# Minibinder swaps against a bacterial HTH araC/xylS-type domain-containing protein

Target sequence: MFRTEDIIDEIIQWIDLNIHKPLKIEDVATRAGYSKWHLQRVFMQVKDVSLGKYIRDKKLRLAARDLVETNESIIEIAFKYGFDSQQTFTRVFSNNYRLSPLKYRKIKRIKKSKTP

Starting binder: EPMTWEELINYYNKAIRMLEEEGADPARIARKKAKFERIAAIGGDDPDAVAALDRLTQQVFDMLERVLFGEPPQDDQ

Predicted complex (target, then binder):
Amino acid sequence: MFRTEDIIDEIIQWIDLNIHKPLKIEDVATRAGYSKWHLQRVFMQVKDVSLGKYIRDKKLRLAARDLVETNESIIEIAFKYGFDSQQTFTRVFSNNYRLSPLKYRKIKRIKKSKTP
Amino acid sequence: EPMTWEELINYYNKAIRMLEEEGADPARIARKKAKFERIAAIGGDDPDAVAALDRLTQQVFDMLERVLFGEPPQDDQ
């Protein structure tokens, strides 16, 4: 018999493999064979964080890496991670990183060039 | 698996806290809280109240998802 923790671990692995897509909670629920509501409750029970927050925070970490490591435009990065506009992405990113995506890119690239 | 009244209240409270932490519109949060108070006053012995709390908790989680990704809020019911 599969434990709830094991099921959630498999869901996380699938999220990781699909994080570079416009990934919605509905897609995760369909993959898991759960209703959206049942999935959110079970995920919260096991991880003590909402599934949406888990996905959003992971997307922002990857977006931050892309800002430094690639030359993709801000709008390309925003759509890559499923935001509906650059304006929305900039607001969410800035709230979490205390810098706009553009400023984050500039500062992190300047620090990288100053550290030979 | 059916959720108990206490479990639904617990998930509702967690989702509301997360909405507040994410800076969701206080007026929208207040409307959800007012609906919660009306349902809570009925009590968990009433299956219609349990169903209403379940629906409300789902609405709060849906709102949280939209706030987390910065989508414009939809019209309230």
């Amino acid at each position: 018999m599969f434990r709830t923790e094991d099921i959630i671990d498999e869901i996380i692995q699938w999220i990781d493999l699909n994080i570079h897509k416009p990934l919605k909670i509905e897609d995760v629920a369909t993959r898991a064979g759960y209703s959206k509501w049942h999935l959110q409750r079970v995920f919260m029970q096991v991880k003590d964080v909402s599934l949406g927050k888990y996905i959003r925070d992971k997307k922002l970490r990857l977006a931050a890496r892309d800002l430094v490591e690639t030359n993709e435009s801000i709008i390309e990065i925003a759509f890559k991670y499923g935001f509906d506009s650059q304006q929305t992405f900039t607001r969410v990113f800035s709230n979490n990183y205390r810098l706009s995506p553009l400023k984050y890119r500039k500062i992190k690239r300047i620090k990288k060039s100053k550290t030979p | 698996e059916p959720m108990t009244w206490e479990e639904l209240i617990n998930y509702y409270n967690k989702a509301i806290r997360m909405l507040e932490e994410e800076g969701a519109d206080p007026a929208r949060i207040a409307r959800k809280k007012a609906k919660f108070e009306r349902i809570a006053a009925i009590g968990g012995d009433d299956p219609d109240a349990v169903a209403a709390l379940d629906r409300l908790t789902q609405q709060v989680f849906d709102m949280l998802e939209r706030v987390l990704f910065g989508e414009p809020p939809q019209d309230d019911q």

Every structure and binding effect described here is a computed prediction, not a measurement.

## G70W

Q: Binder loop residue Gly70 hydrogen-bonds through its backbone to target Arg91. Is G70W predicted to give the target a stronger partner than the starting binder?

A: No, a weaker one, so the start remains the working design. Trp70 lies against target Arg91 and Val92, but the hydrogen bond is gone. Glycine's flexibility may be what allows that bond.

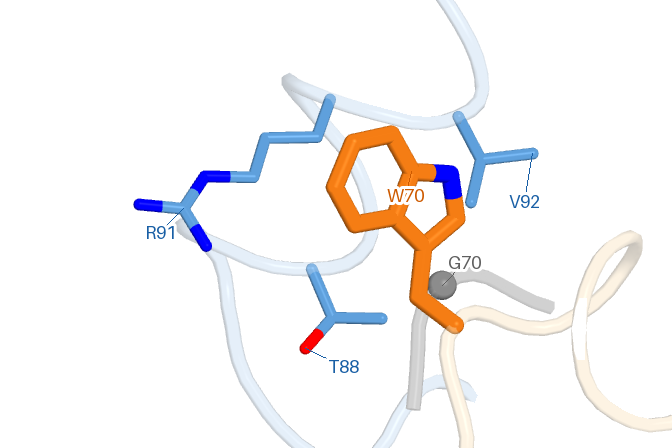
G70W near target Thr88, Arg91 and Val92, with the old side chain gray, the new one orange and target residues blue. In every panel, a dashed line is a polar contact in that particular model; the description keeps to bonds found in a majority of the models.

## D54Y

Q: Asp54, in binder helix 3, hydrogen-bonds to target Trp37. Would the D54Y mutant bind more weakly or more strongly?

A: Probably neither; the prediction is roughly equal, and Asp54 stays. Tyr54 rests on Trp37, perhaps making up for the lost bond. Elsewhere, binder Leu68 and Gly70 lose their backbone hydrogen bonds to the target.

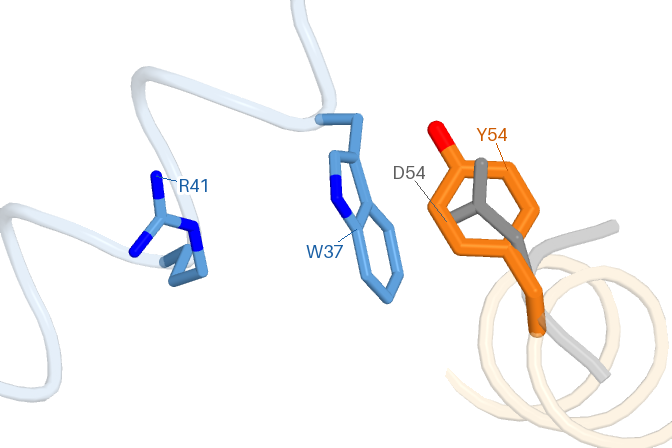
D54Y beside target Trp37 and Arg41.

## E65K

Q: Glu65, in binder helix 3, touches target Ile25, sits near Glu26 and forms a salt bridge with Lys36. Does the E65K mutant hold on more tightly?

A: Seemingly not; its predicted grip loosens greatly. The mutant cannot be reliably placed on the target, so its contacts are unknown. Lysine probably turns attraction to target Lys36 into repulsion.

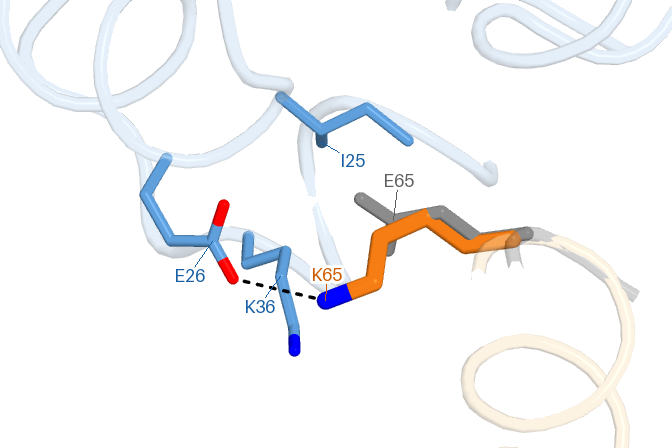
E65K beside target Ile25, Glu26 and Lys36.

## L68W

Q: Leu68, in binder helix 3, touches target Gly52 and Lys53, and its backbone hydrogen-bonds to Arg56. Is L68W predicted to make a stronger partner?

A: No, an equivalent one, so Leu68 stays. Trp68 touches all three residues without that bond. New backbone bonds to target Arg91 and Asp84 may offset losses, including binder Glu22's salt bridge to target Lys53.

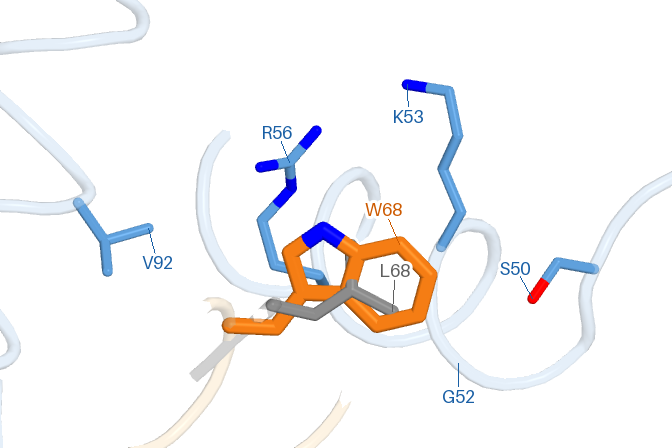
L68W beside target Gly52, Lys53 and Arg56.

## E22Y

Q: Glu22, in binder helix 1, forms salt bridges with target Lys53 and Arg56. Would E22Y make predicted binding weaker or stronger?

A: Weaker, most likely. Tyr22 leans on Arg56, but both bridges disappear. A neutral ring seems a poor substitute for an acid facing two positive side chains.

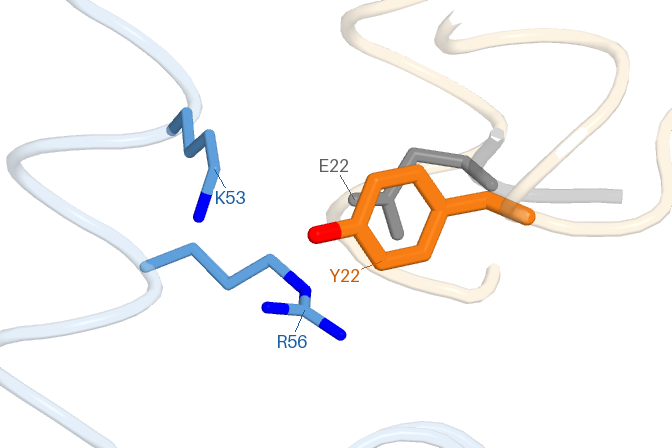
E22Y beside target Lys53 and Arg56.

## F69L

Q: Phe69, in binder helix 3, lies against target Arg56. Does the F69L mutant hold the target more tightly?

A: Seemingly not; its modelled grip loosens. Leu69 meets target Ile25 instead, and binder Met18 and Glu22 lose contacts with target Lys53. The flat ring probably supports the arginine better than a smaller, branched side chain does.

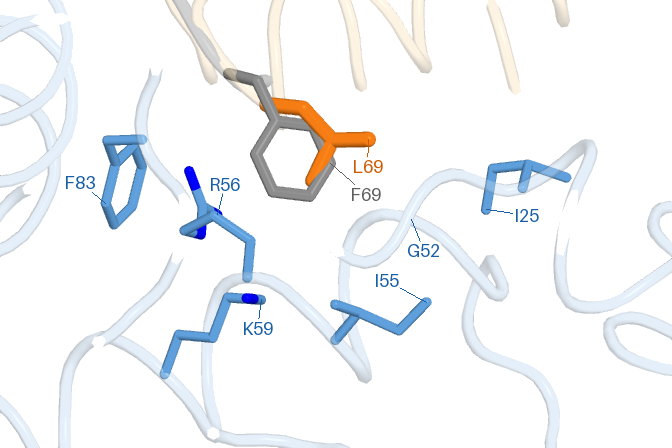
F69L among target Ile25, Gly52, Ile55 and Arg56.

## M3P

Q: Met3, in the binder's opening loop, touches target Arg41. Is M3P expected to give the target a stronger partner?

A: Yes, a stronger partner, and M3P joins the working design. Pro3 still touches Arg41, while binder Asp62 loses its salt bridge to target Lys36. The contacts do not explain the gain; proline may stiffen the loop.

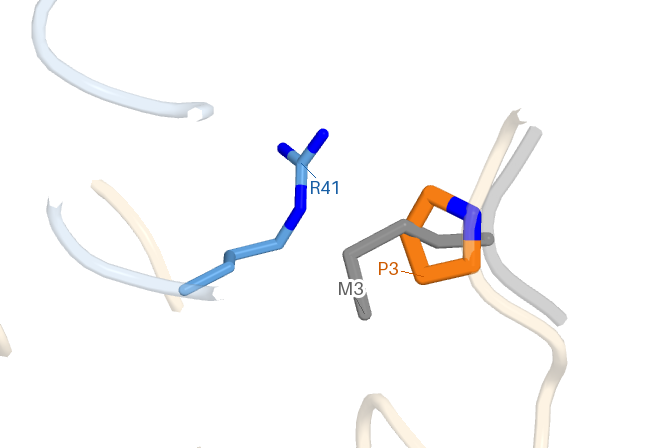
M3P beside target Arg41.

## T57F

Q: Thr57, in binder helix 3, rests against target Trp37. Would T57F weaken or strengthen the working design's predicted binding?

A: Weaken it, most likely. Phe57 contacts target Arg41 instead, and despite added packing elsewhere, binder Asp54 loses its hydrogen bond to Trp37. The bulky ring may disturb the fit around that tryptophan.

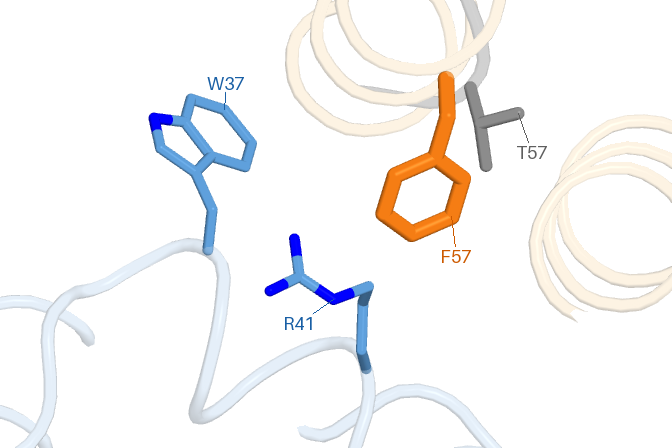
T57F beside target Trp37 and Arg41.

## D62E and E65R

Q: In binder helix 3, Asp62 now only grazes target Lys36, while Glu65 pairs with that lysine and touches target Ile25. Does the mutant with D62E and E65R hold on more tightly?

A: Seemingly not; its predicted grip loosens sharply. Glu62 finds no lasting contact, and Arg65 keeps Ile25 but loses the salt bridge. Neither swap is tested alone, though the resemblance to E65K suggests that positive charge at 65 is the problem.

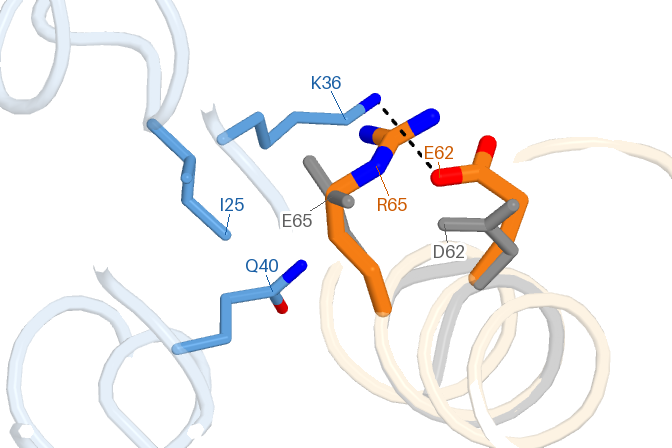
D62E and E65R near target Ile25, Lys36 and Gln40.

## L68Y

Q: Binder Leu68 now nestles against target Gly52, Lys53 and Arg56, with a backbone hydrogen bond to the last. Is L68Y predicted to make a stronger partner?

A: No, a weaker one. Tyr68 keeps the packing but loses the bond, and binder Glu22 loses its bridge to Lys53. Tryptophan had these losses too, so the difference may be that tyrosine brings no compensating bonds.

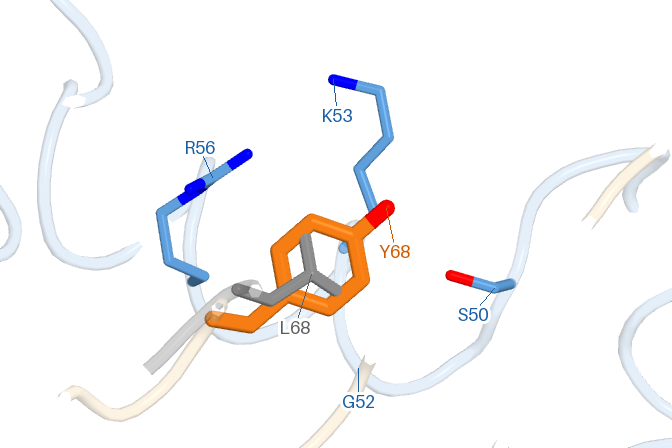
L68Y beside target Ser50, Gly52, Lys53 and Arg56.

## P72Y

Q: Pro72, in the binder's tail loop, just brushes target Arg91. Would the P72Y mutant bind more weakly or more strongly?

A: Probably neither; computed binding is roughly equal, and Pro72 stays. Tyr72 makes fuller contact with Arg91, but packing from a possibly mobile tail seems to add little.

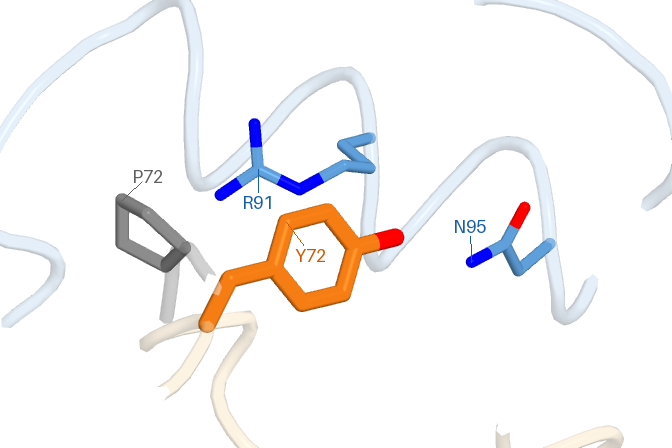
P72Y near target Arg91 and Asn95.

## D54E

Q: Binder Asp54 hydrogen-bonds to target Trp37. Does lengthening the acid through D54E tighten the hold?

A: Seemingly not; the predicted grip stays similar, and the swap is left out. Glu54 keeps the bond and also lies against Trp37, a contact that apparently contributes little.

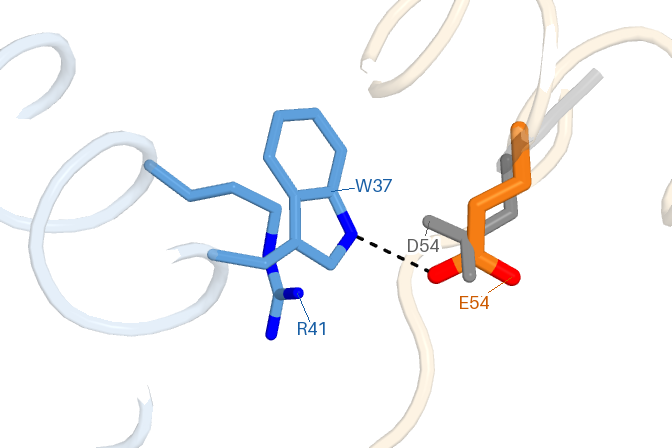
D54E beside target Trp37 and Arg41.

## Y11Q

Q: Tyr11, in binder helix 1, touches target Arg41, Met44 and Gln45 and hydrogen-bonds to Gln45. Is Y11Q expected to make a stronger partner?

A: No, an equivalent one, so the working design is unchanged. Gln11 touches only Arg41 but hydrogen-bonds to its backbone, which may balance the lost contacts.

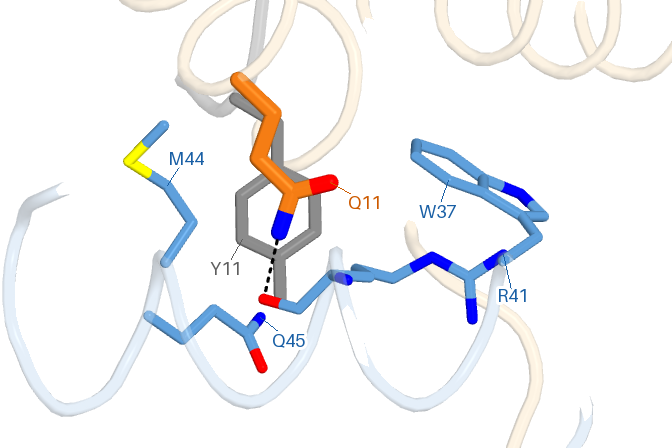
Y11Q among target Trp37, Arg41, Met44 and Gln45.

## E71D

Q: Glu71, in the binder's tail loop, skims target Arg91. Would E71D make binding weaker or stronger?

A: Probably neither; the prediction is about level, and the swap is not kept. Asp71 is just as marginal to Arg91, so the acid's length seems unimportant. Binder Met18 meanwhile trades contact with target Lys53 for Met44.

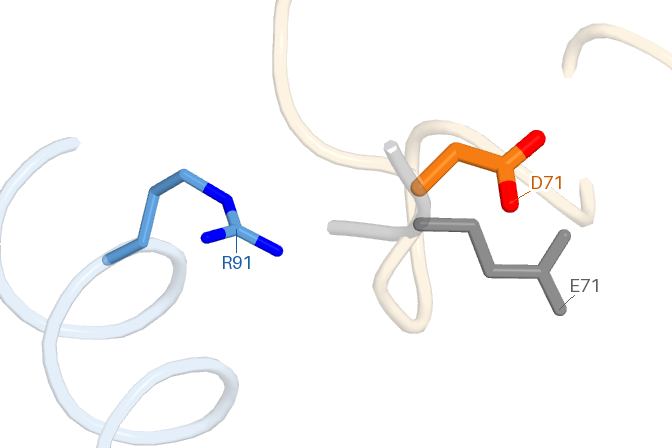
E71D near target Arg91.

## M18E

Q: Met18, in binder helix 1, lies against target Val49, Ser50 and Lys53. Does the M18E mutant hold on more tightly?

A: Seemingly yes, by prediction, and M18E enters the working design. Glu18 still touches Ser50 and Lys53, and now hydrogen-bonds to both the backbone and side chain of Ser50. An acid probably suits this target loop because it accepts those bonds beside a positive lysine.

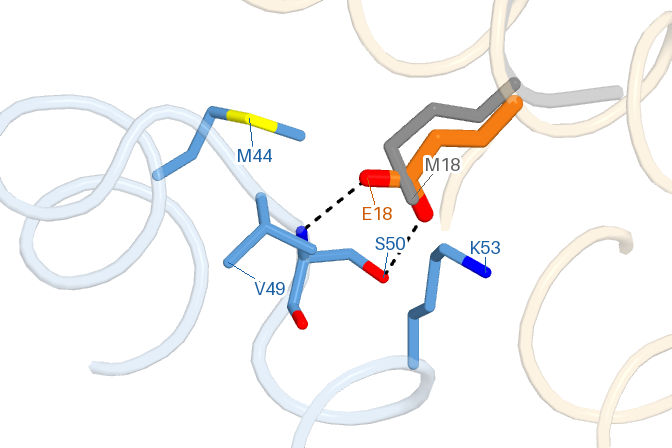
M18E among target Met44, Val49, Ser50 and Lys53.

## E18K

Q: Binder Glu18 bonds to target Ser50 and touches Lys53. Would E18K make predicted binding weaker or stronger?

A: Much weaker, most likely. Lys18 loses those contacts and scarcely reaches target Asp48, while binder Leu68 loses its backbone bond to target Arg56. Lysine's charged amine cannot accept hydrogen bonds and is probably repelled by Lys53.

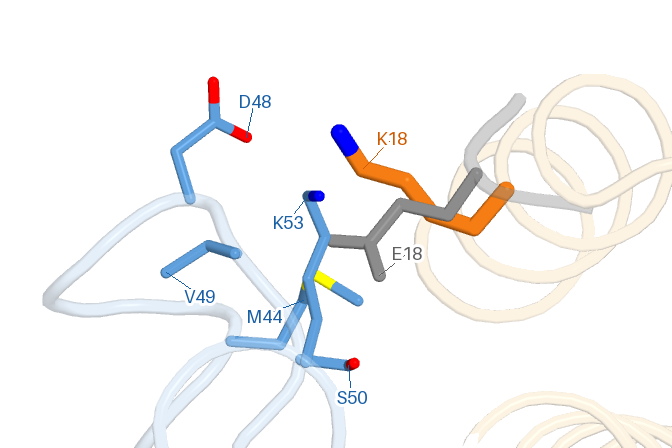
E18K near target Asp48, Ser50 and Lys53.

## E18F

Q: E18F puts a ring where binder Glu18 meets target Ser50 and Lys53. Does this mutant hold on more tightly?

A: Seemingly not; its modelled grip loosens greatly. Phe18 touches target Met44, Val49 and Lys53, but the Ser50 bonds vanish, as does binder Tyr11's bond to target Gln45. Nonpolar contact apparently cannot replace the acid's interactions.

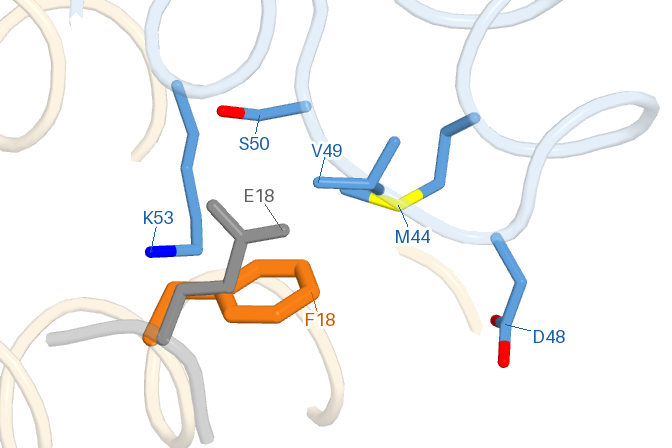
E18F among target Met44, Val49, Ser50 and Lys53.

## Y11R

Q: Binder Tyr11 spans target Arg41, Met44 and Gln45, bonding to the last. Is Y11R predicted to give the target a stronger partner?

A: No, a weaker one. Arg11 still bonds to Gln45 and touches Arg41, but loses Met44 and brings two positive charges together. Since glutamine gave up Met44 without a clear cost, repulsion is the likelier cause.

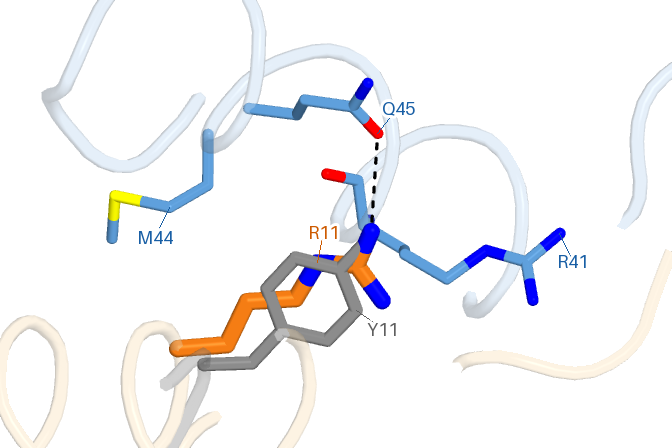
Y11R beside target Arg41, Met44 and Gln45.

## Y11L and E71L

Q: Binder Tyr11 contacts target Arg41, Met44 and Gln45, while binder Glu71 grazes target Arg91. Do Y11L and E71L together make a stronger predicted partner?

A: Yes, a stronger one, and both enter the working design. Leu11 keeps tyrosine's packing without its hydrogen bond, and Leu71 lightly touches target Asp84. Leucine may fit the patch around Met44 well, or removing the tail charge may help; neither swap can be credited alone.

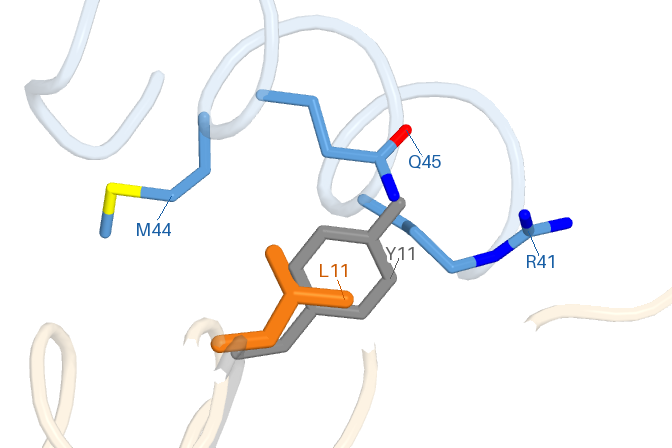
Y11L beside target Arg41, Met44 and Gln45.

## What the target wants from a binder

The best design carries M3P, Y11L, M18E and E71L. Its interface is modelled with confidence, and its predicted binding is far better than the start's.

Final binder: EPPTWEELINLYNKAIRELEEEGADPARIARKKAKFERIAAIGGDDPDAVAALDRLTQQVFDMLERVLFGLPPQDDQ

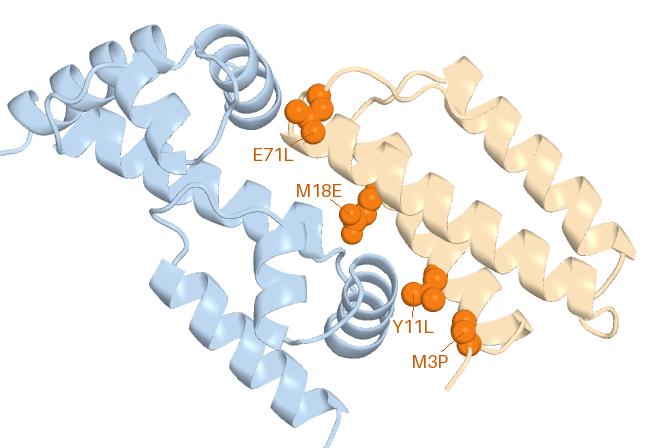
The final complex, with the target pale blue, the binder pale orange and side chains changed from the start as orange spheres.

The predictions favor acids at three binder positions: Glu18 facing target Ser50 and Lys53, Glu22 facing target Lys53 and Arg56, and Glu65 facing target Lys36. They also favor binder Thr57 against target Trp37, binder Leu68 and Phe69 against target Gly52 and Arg56, and binder Gly70 bonding to target Arg91. Near target Arg41, they prefer binder Pro3 and Leu11, the latter tested only with Leu71. Binder Lys14, Gln58 and Phe61 also line the interface but were never varied.

The predictions disfavor positive charge at binder positions 11, 18 and 65, the aromatic swaps tried at 18, 22, 57 and 70, tyrosine at 68 and leucine at 69. Extra packing at 54 or 72 brings no clear predicted gain.